The target is a bacterial YdhG-like domain-containing protein.

Target sequence: MALSALDDKSKVPDVKELKRVLGRSHEHWESLITFLKSEYEPLDQMWNFGGKNWGWSLRLKQKKRTVLYMTPCEGNILVGFVLGEKAVKAAHESALPKSVLTVIDKAKKYAEGRGVRIEVGNKKDCEVVKKLAAIKMNN

Starting minibinder sequence: GPSIREGVLEVMFFVANGIPPSRAFFRRYGVTRADFREMKRIVLEADSVDEAARKLEEVLRRVRRRNQ

In silico complex, binder last:
């Protein structure tokens, strides 16, 4: 079973399929896209197929700098960041929930940074993502 | 030296999300661009996560032996 709910290599995701798999969470997907387009222009949106085991995910970047990744799951959104240690330090100095800081601290530390994944199922989760985006892009 | 298991997880995570490898990644694991292309193909073509992991481990162990 793929991480993404959209796992057909032959079909790049569209709005119809996103609404279908996300259900009520589609409003959060649209809210995040609208915010990111306004905040990080020019914003490039690139769908990536990660093989049959991971499926489709959306990479969002401002010029050459990746802001975050969004994976459409069944009824939920998985948002990924790659955070450098400067961004991790800044996260600890911000008003993020303790549960989010714990996720960051436990994340594997790769050569490119820490791969952090946040589940988004409500408006509060969206605000966490917006804060992490700012932390990433300012550090 | 760097953990083979951690390298496997890193490759799968970055390929799955379309993240380009950094110069630091190549240096840390002693991999070439050709090695990475092979690893990317493994992730994209594997029938299961376990198959991808096994094949990636083989590549990273081979690279480590090559660089000794």
């Amino acid at each position: 079973m793929a991480l993404s709910a959209l796992d057909d290599k032959s079909k790049v995701p569209d709005v119809k399929e996103l609404k279908r798999v996300l259900g009520r969470s589609h409003e959060h997907w649209e809210s995040l896209i609208t915010f990111l387009k306004s905040e990080y222009e020019p914003l490039d949106q690139m769908w990536n197929f990660g093989g049959k085991n991971w499926g489709w995910s959306l990479r969002l970047k401002q010029k050459k700098r990746t802001v975050l990744y969004m994976t459409p799951c069944e009824g939920n959104i998985l948002v990924g960041f790659v955070l450098g240690e400067k961004a991790v330090k800044a996260a600890h100095e911000s008003a993020l929930p303790k549960s989010v800081l714990t996720v960051i601290d436990k994340a594997k530390k790769y050569a490119e940074g820490r791969g952090v994944r946040i589940e988004v199922g409500n408006k509060k989760d969206c605000e966490v993502v917006k804060k992490l985006a700012a932390i990433k892009m300012n550090n | 030296g760097p953990s083979i298991r951690e390298g496997v997880l890193e490759v799968m995570f970055f390929v799955a999300n379309g993240i380009p490898p950094s110069r630091a990644f190549f240096r840390r694991y002693g991999v070439t661009r050709a090695d990475f292309r092979e690893m990317k193909r493994i992730v994209l073509e594997a029938d299961s996560v376990d198959e991808a992991a096994r094949k990636l481990e083989e590549v990273l162990r081979r690279v480590r032996r090559r660089n000794q």

All structures and binding outcomes described here are computed predictions, and none is a measurement.

The first variant changes asparagine 17 to leucine in the binder's first helix, and predicted binding is improved. Both side chains lie against the target's Tyr69, but leucine offers the ring a wholly nonpolar surface, which probably suits it better than an amide does. The gain comes despite the loss of a hydrogen bond from the binder's Gly18 backbone to target Arg59. This variant becomes the baseline.

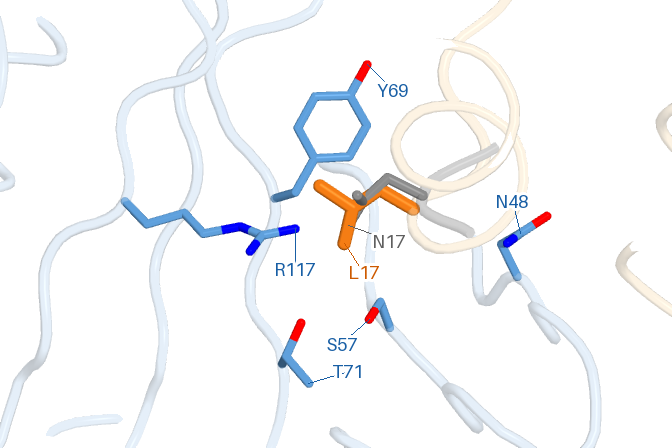
Asparagine 17 to leucine near target Asn48, Tyr69 and Arg117, with the old side chain in gray, the new one in orange and target residues in blue. These views use one predicted model apiece and draw its polar contacts as dashes; a bond that most other predictions lack is treated as absent in the text.

Changing leucine 9 to glutamate together with phenylalanine 14 to leucine, both in the first helix, greatly improves predicted binding. Leu9 only grazes target Lys108 and Tyr110, whereas Glu9 forms a salt bridge with the lysine. Leu14 keeps the phenylalanine's contact with target Glu112 but no longer reaches Tyr110. Elsewhere, the binder's Arg28 meets target Ala111, and its Phe13 leaves target Arg117. Either substitution could be responsible for the gain, and both enter the baseline.

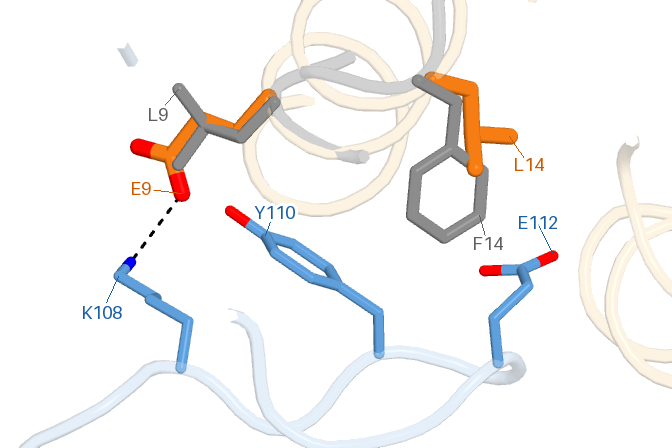
Leucine 9 to glutamate and phenylalanine 14 to leucine, with target Lys108, Tyr110 and Glu112.

With alanine 24 to glutamate, in the second helix, predicted binding is essentially unchanged. The longer side chain rests against target Ala111, which the alanine hardly reaches, but its charge finds no partner. The added contact seems to be worth little, and Ala24 stays.

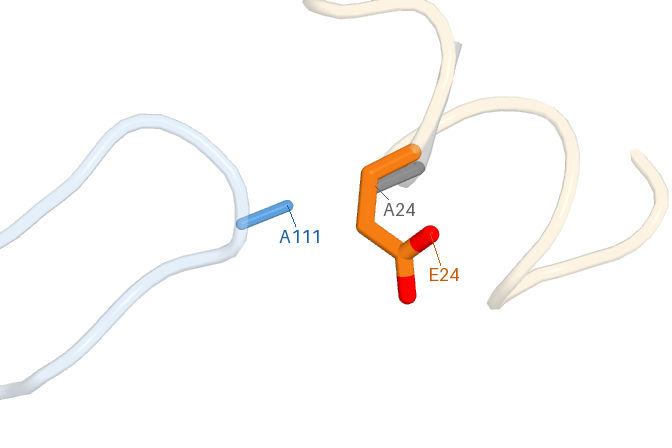
Alanine 24 to glutamate beside target Ala111.

Phenylalanine 25 to tyrosine, one position along, also leaves predicted binding about the same. Either ring only brushes target Ala111 and Glu112, and the new hydroxyl makes no hydrogen bond to them. The binder's Arg28 loses its contact with Ala111 at no evident cost. The baseline keeps Phe25.

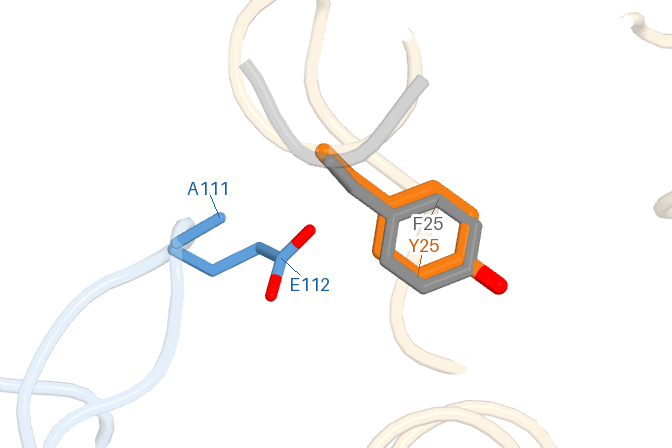
Phenylalanine 25 to tyrosine, with target Ala111 and Glu112.

Back in the first helix, glutamate 10 to asparagine improves predicted binding. Glu10 lies against target Tyr110 and hydrogen bonds to the backbone of Ala111, but it also puts a negative charge close to target Glu112. Asparagine keeps both useful contacts and hydrogen bonds to Glu112 as well. Trading repulsion for a hydrogen bond, without adding bulk, is the likely benefit, even though the binder's Ala16 loses its backbone hydrogen bond to target Asn48. Asn10 joins the baseline.

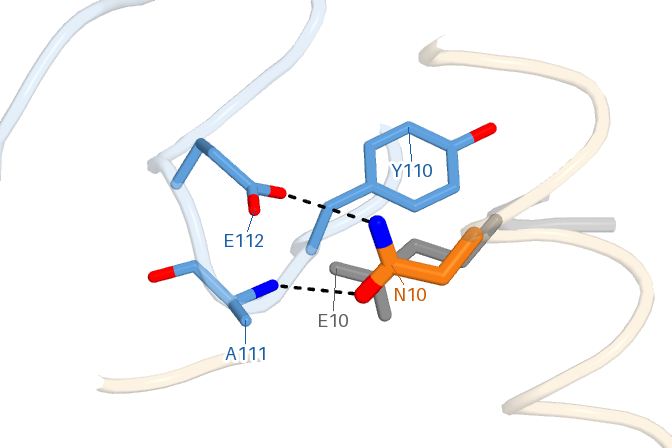
Glutamate 10 to asparagine among target Tyr110, Ala111 and Glu112.

Predicted binding holds steady on changing glutamate 9 to tyrosine. The salt bridge to target Lys108 disappears, and the ring makes only glancing contact with that lysine and Tyr110. The bridge therefore appears dispensable, perhaps because water competes well for both charges. Glu9 is retained.

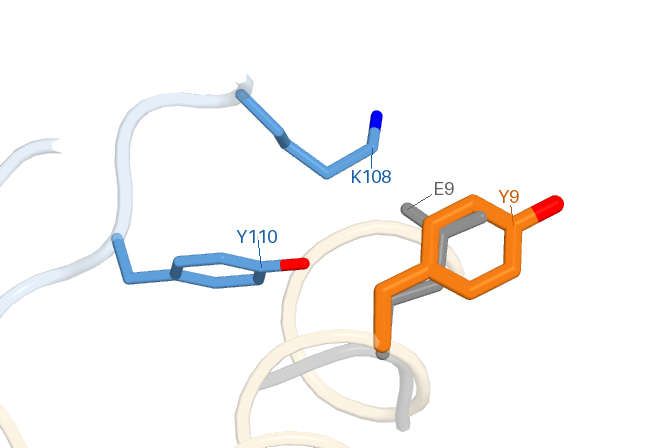
Glutamate 9 to tyrosine near target Lys108 and Tyr110.

Glutamate 9 to methionine likewise makes no appreciable difference to predicted binding. Methionine lies along target Lys108, replacing the charge pair with nonpolar contact. Such tolerance hints that Leu14 mattered more in the earlier double substitution, although no variant tests it alone. The baseline stays as it is.

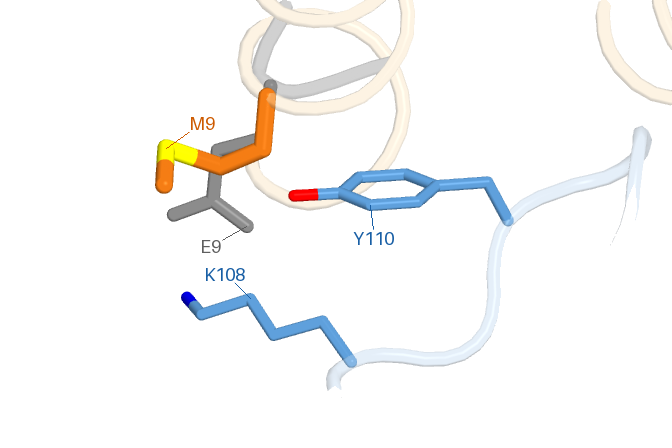
Glutamate 9 to methionine, with target Lys108 and Tyr110.

The next variant pairs asparagine 10 to tyrosine with alanine 24 to phenylalanine, and predicted binding is greatly reduced. Tyr10 lies against target Tyr110 and Glu112 and still hydrogen bonds to the glutamate, but the bond to the Ala111 backbone is gone. Phe24 settles against Ala111. The binder's Phe13 comes away from target Val82 and Gly115, and its Ile19 moves from target Tyr69 to Val82. New backbone hydrogen bonds from binder Leu17 and Gly18 evidently do not compensate. This variant alone cannot divide the blame, and neither substitution is kept.

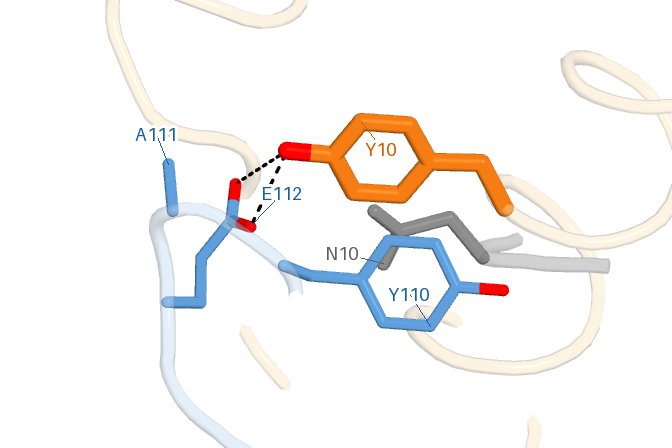
Asparagine 10 to tyrosine beside target Tyr110, Ala111 and Glu112.

Asparagine 10 to tryptophan also brings a large reduction in predicted binding. The indole spreads over target Tyr110, Glu112 and Gly115 and hydrogen bonds to Glu112, but not to the Ala111 backbone. Meanwhile the binder's Phe13, a helical turn away, loses target Val82 and Tyr110 and meets Arg117 instead. A large ring seems to crowd this site, so Asn10 remains.

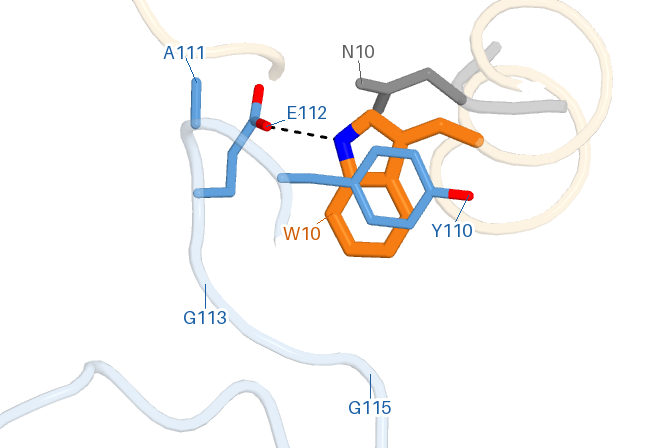
Asparagine 10 to tryptophan, with target Tyr110, Ala111, Glu112 and Gly115.

Leucine 44 to glutamine in the third helix, combined with aspartate 47 to valine in the following loop, leaves predicted binding roughly unchanged. Gln44 exchanges the leucine's contact with target Gly50 for a hydrogen bond to the Phe49 backbone. Val47 gives up a salt bridge to target Lys52 and only skims Asn53. The effects may cancel, or both may be small. The pair is not carried forward.

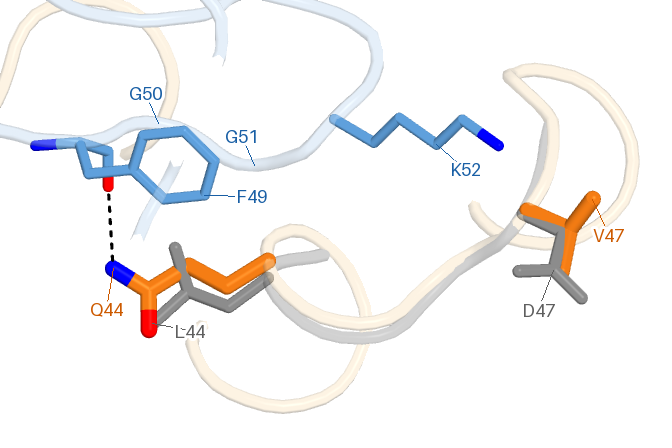
Leucine 44 to glutamine and aspartate 47 to valine along target Phe49, Gly50, Gly51 and Lys52.

In the loop after the first helix, glycine 18 to proline reduces predicted binding. Glycine has little contact with the target, while proline rests on target Asn48 and makes backbone hydrogen bonds to Arg59 and Tyr69. Its neighbors lose out, however: binder Ile19 slips from Tyr69 to Val82, Pro20 leaves Arg59, and Asn10 loses its bond to the target's Ala111 backbone. The loop may need a backbone shape that glycine adopts most easily, and Gly18 stays.

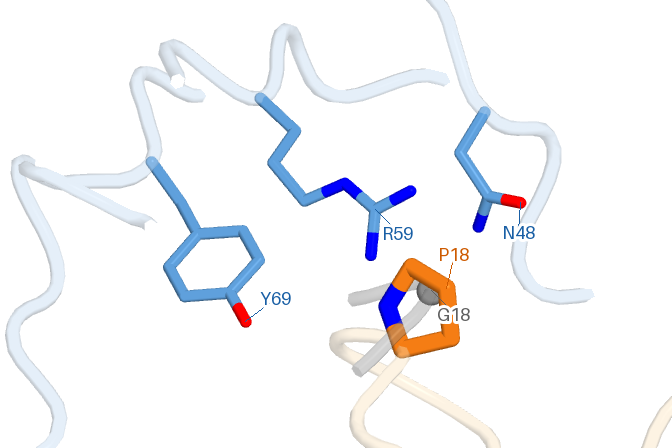
Glycine 18 to proline near target Asn48, Arg59 and Tyr69.

Predicted binding is sharply reduced by leucine 17 to tryptophan. Beyond the leucine's partner Tyr69, the indole reaches target Trp54, Gly80, Val82, Gly115 and Arg117. Yet binder Ile19 loses Tyr69, Pro20 loses Arg59, and Asn10 no longer bonds to the target's Ala111 backbone. The side chain is probably too large to fit without displacing its neighbors, and it is not adopted.

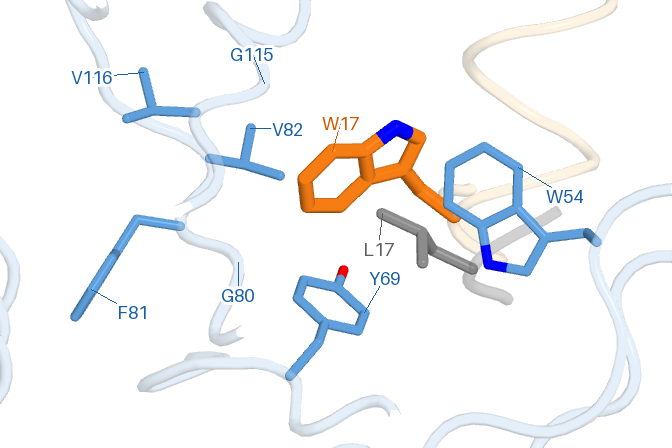
Leucine 17 to tryptophan among target Trp54, Tyr69, Gly80, Val82 and Gly115.

For leucine 17 to phenylalanine, predicted binding is about unchanged. The ring keeps the contact with target Tyr69 and adds one with target Leu3. Binder Ala16 and Gly18 gain backbone hydrogen bonds to target Asn48 and Arg59, while binder Ala46 loses one to Asn53. The site apparently accepts a nonpolar side chain up to about this size, with no advantage over Leu17, which stays.

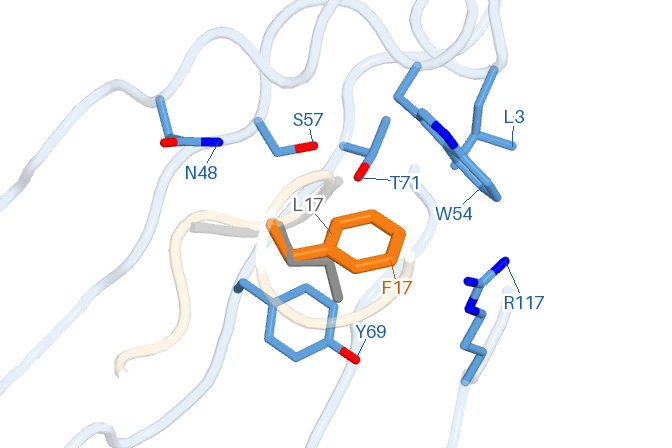
Leucine 17 to phenylalanine, with target Leu3, Trp54 and Tyr69.

On its own, asparagine 10 to tyrosine greatly reduces predicted binding, so it is enough to account for the loss seen when it was paired with Phe24. Here tyrosine keeps the hydrogen bonds to target Ala111 and Glu112 and lies against Tyr110 and Glu112, while binder Pro20 loses target Arg59. These contacts do not explain so large a drop, although the tryptophan result also points to bulk. The baseline keeps Asn10.

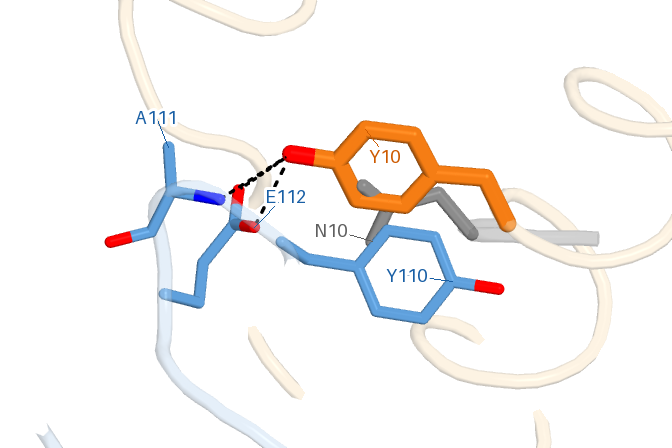
Asparagine 10 to tyrosine as a single substitution, with target Tyr110, Ala111 and Glu112.

Glycine 18 to glutamate and proline 21 to histidine, made together in the same loop, reduce predicted binding by a wide margin. Glu18 gains a hydrogen bond to target Asn48 and a salt bridge to Arg59. Pro21 only grazes target Glu112, and His21 has no lasting contact. Further off, binder Asn10 loses its hydrogen bonds to target Ala111 and Glu112, and binder Phe13 leaves Val82. Replacing either glycine or proline could reshape the loop enough to unseat the helix. Both substitutions are dropped.

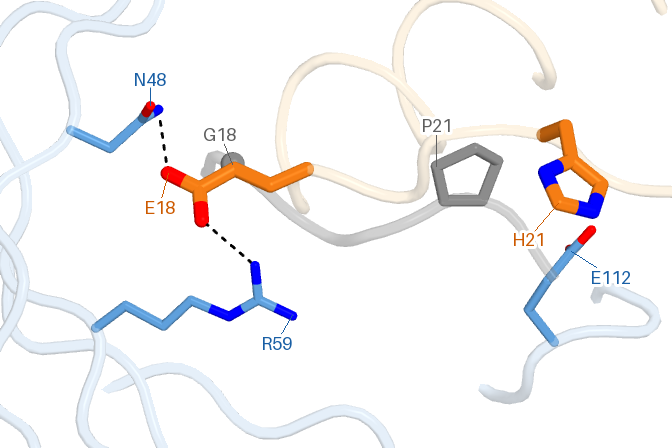
Glycine 18 to glutamate and proline 21 to histidine, with target Asn48, Arg59 and Glu112.

Predicted binding is reduced when phenylalanine 13 to leucine, in the first helix, accompanies valine 49 to histidine, in the fourth. Phe13 spans target Val82, Tyr110 and Gly115, whereas leucine reaches only Tyr110. Val49 sits against target Asn53 and Trp54, but histidine loses the tryptophan and scarcely meets Asn53. Both positions give up nonpolar contact, so either could be the cause, and neither change is kept.

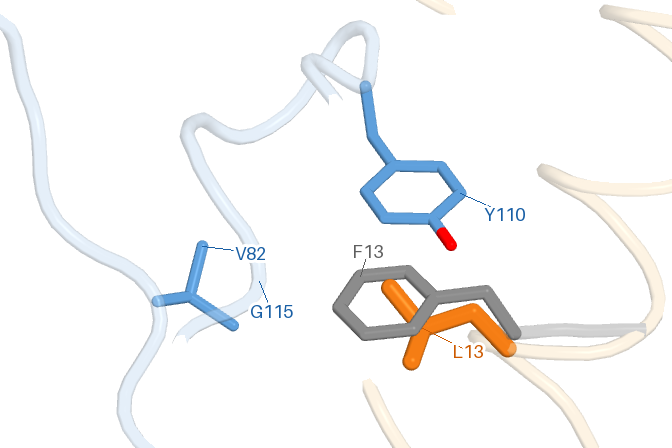
Phenylalanine 13 to leucine near target Val82, Tyr110 and Gly115.

Phenylalanine 13 to histidine with isoleucine 19 to valine leaves predicted binding much the same. Like leucine, His13 retains only target Tyr110. Val19, in the loop, keeps the isoleucine's contact with target Tyr69 and adds Val82. That may make up for what position 13 loses, or the full reach of Phe13 may be unnecessary. The baseline is retained.

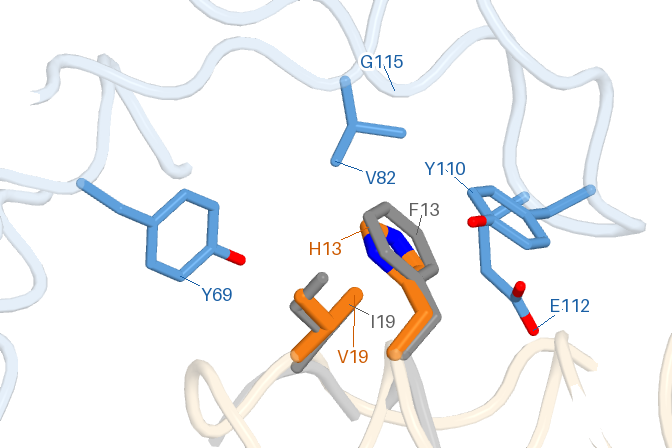
Phenylalanine 13 to histidine and isoleucine 19 to valine, with target Tyr69, Val82, Tyr110 and Gly115.

With serine 22 to glutamine in the loop and arginine 28 to phenylalanine in the second helix, predicted binding is strongly reduced. Ser22 sits against target Glu112 and hydrogen bonds to it through both backbone and side chain. Gln22 loses all of this and merely brushes target Arg59. Position 28 has only marginal contact with target Ala111 either way. The whole binder shifts, its Asn10 losing the bond to Ala111 and its Phe13 leaving target Val82 and Tyr110. Loss of the serine is the likelier cause, though it is not isolated, and the pair is discarded.

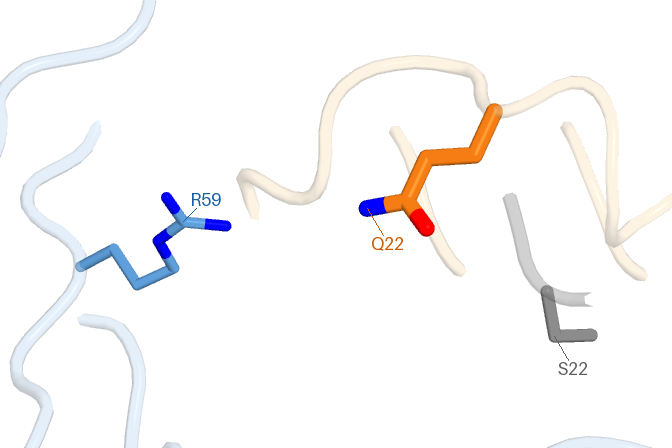
Serine 22 to glutamine near target Arg59, with the old binder laid onto the new pose.

The best design overall carries leucine 9 to glutamate, glutamate 10 to asparagine, phenylalanine 14 to leucine and asparagine 17 to leucine. Its predicted binding is greatly improved over the starting design, and its interface is modelled with confidence.

Final sequence: GPSIREGVENVMFLVALGIPPSRAFFRRYGVTRADFREMKRIVLEADSVDEAARKLEEVLRRVRRRNQ

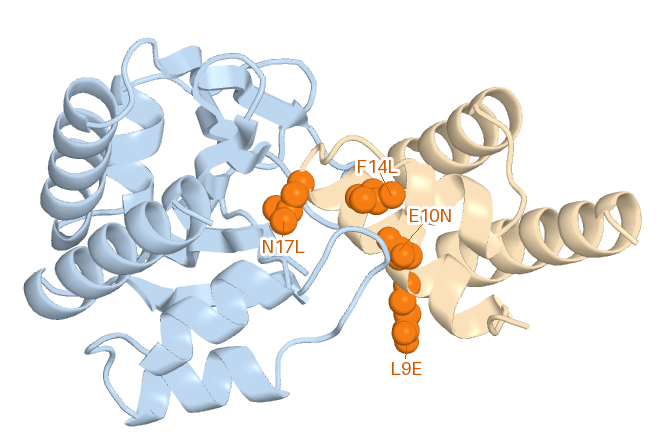
The final complex, with the target in pale blue, the binder in pale orange and side chains that differ from the start as orange spheres.

Against this target, the predictions favor an interface built on the binder's first helix and the loop after it. At the target loop containing Tyr110, Ala111 and Glu112, they favor a small, neutral hydrogen bonder at binder position 10, alongside Leu14 and the hydrogen bonds of Ser22. Against target Tyr69, position 17 does best with a nonpolar side chain of moderate size, leucine or phenylalanine. Binder Phe13 covers target Val82, Tyr110 and Gly115, although histidine serves when paired with Val19. Binder Met12, Ala16, Val43 and Val49 form a nonpolar patch on target Trp54 that seems worth preserving, though none is tested alone. Positions 9 and 25 appear tolerant, and neither the salt bridge to target Lys108 nor the one to Lys52 looks essential.

The predictions argue against a negative charge or a large ring at position 10, tryptophan at position 17, and replacing Gly18. Extra contacts made by a single side chain bring no predicted gain when they pull its neighbors off the target.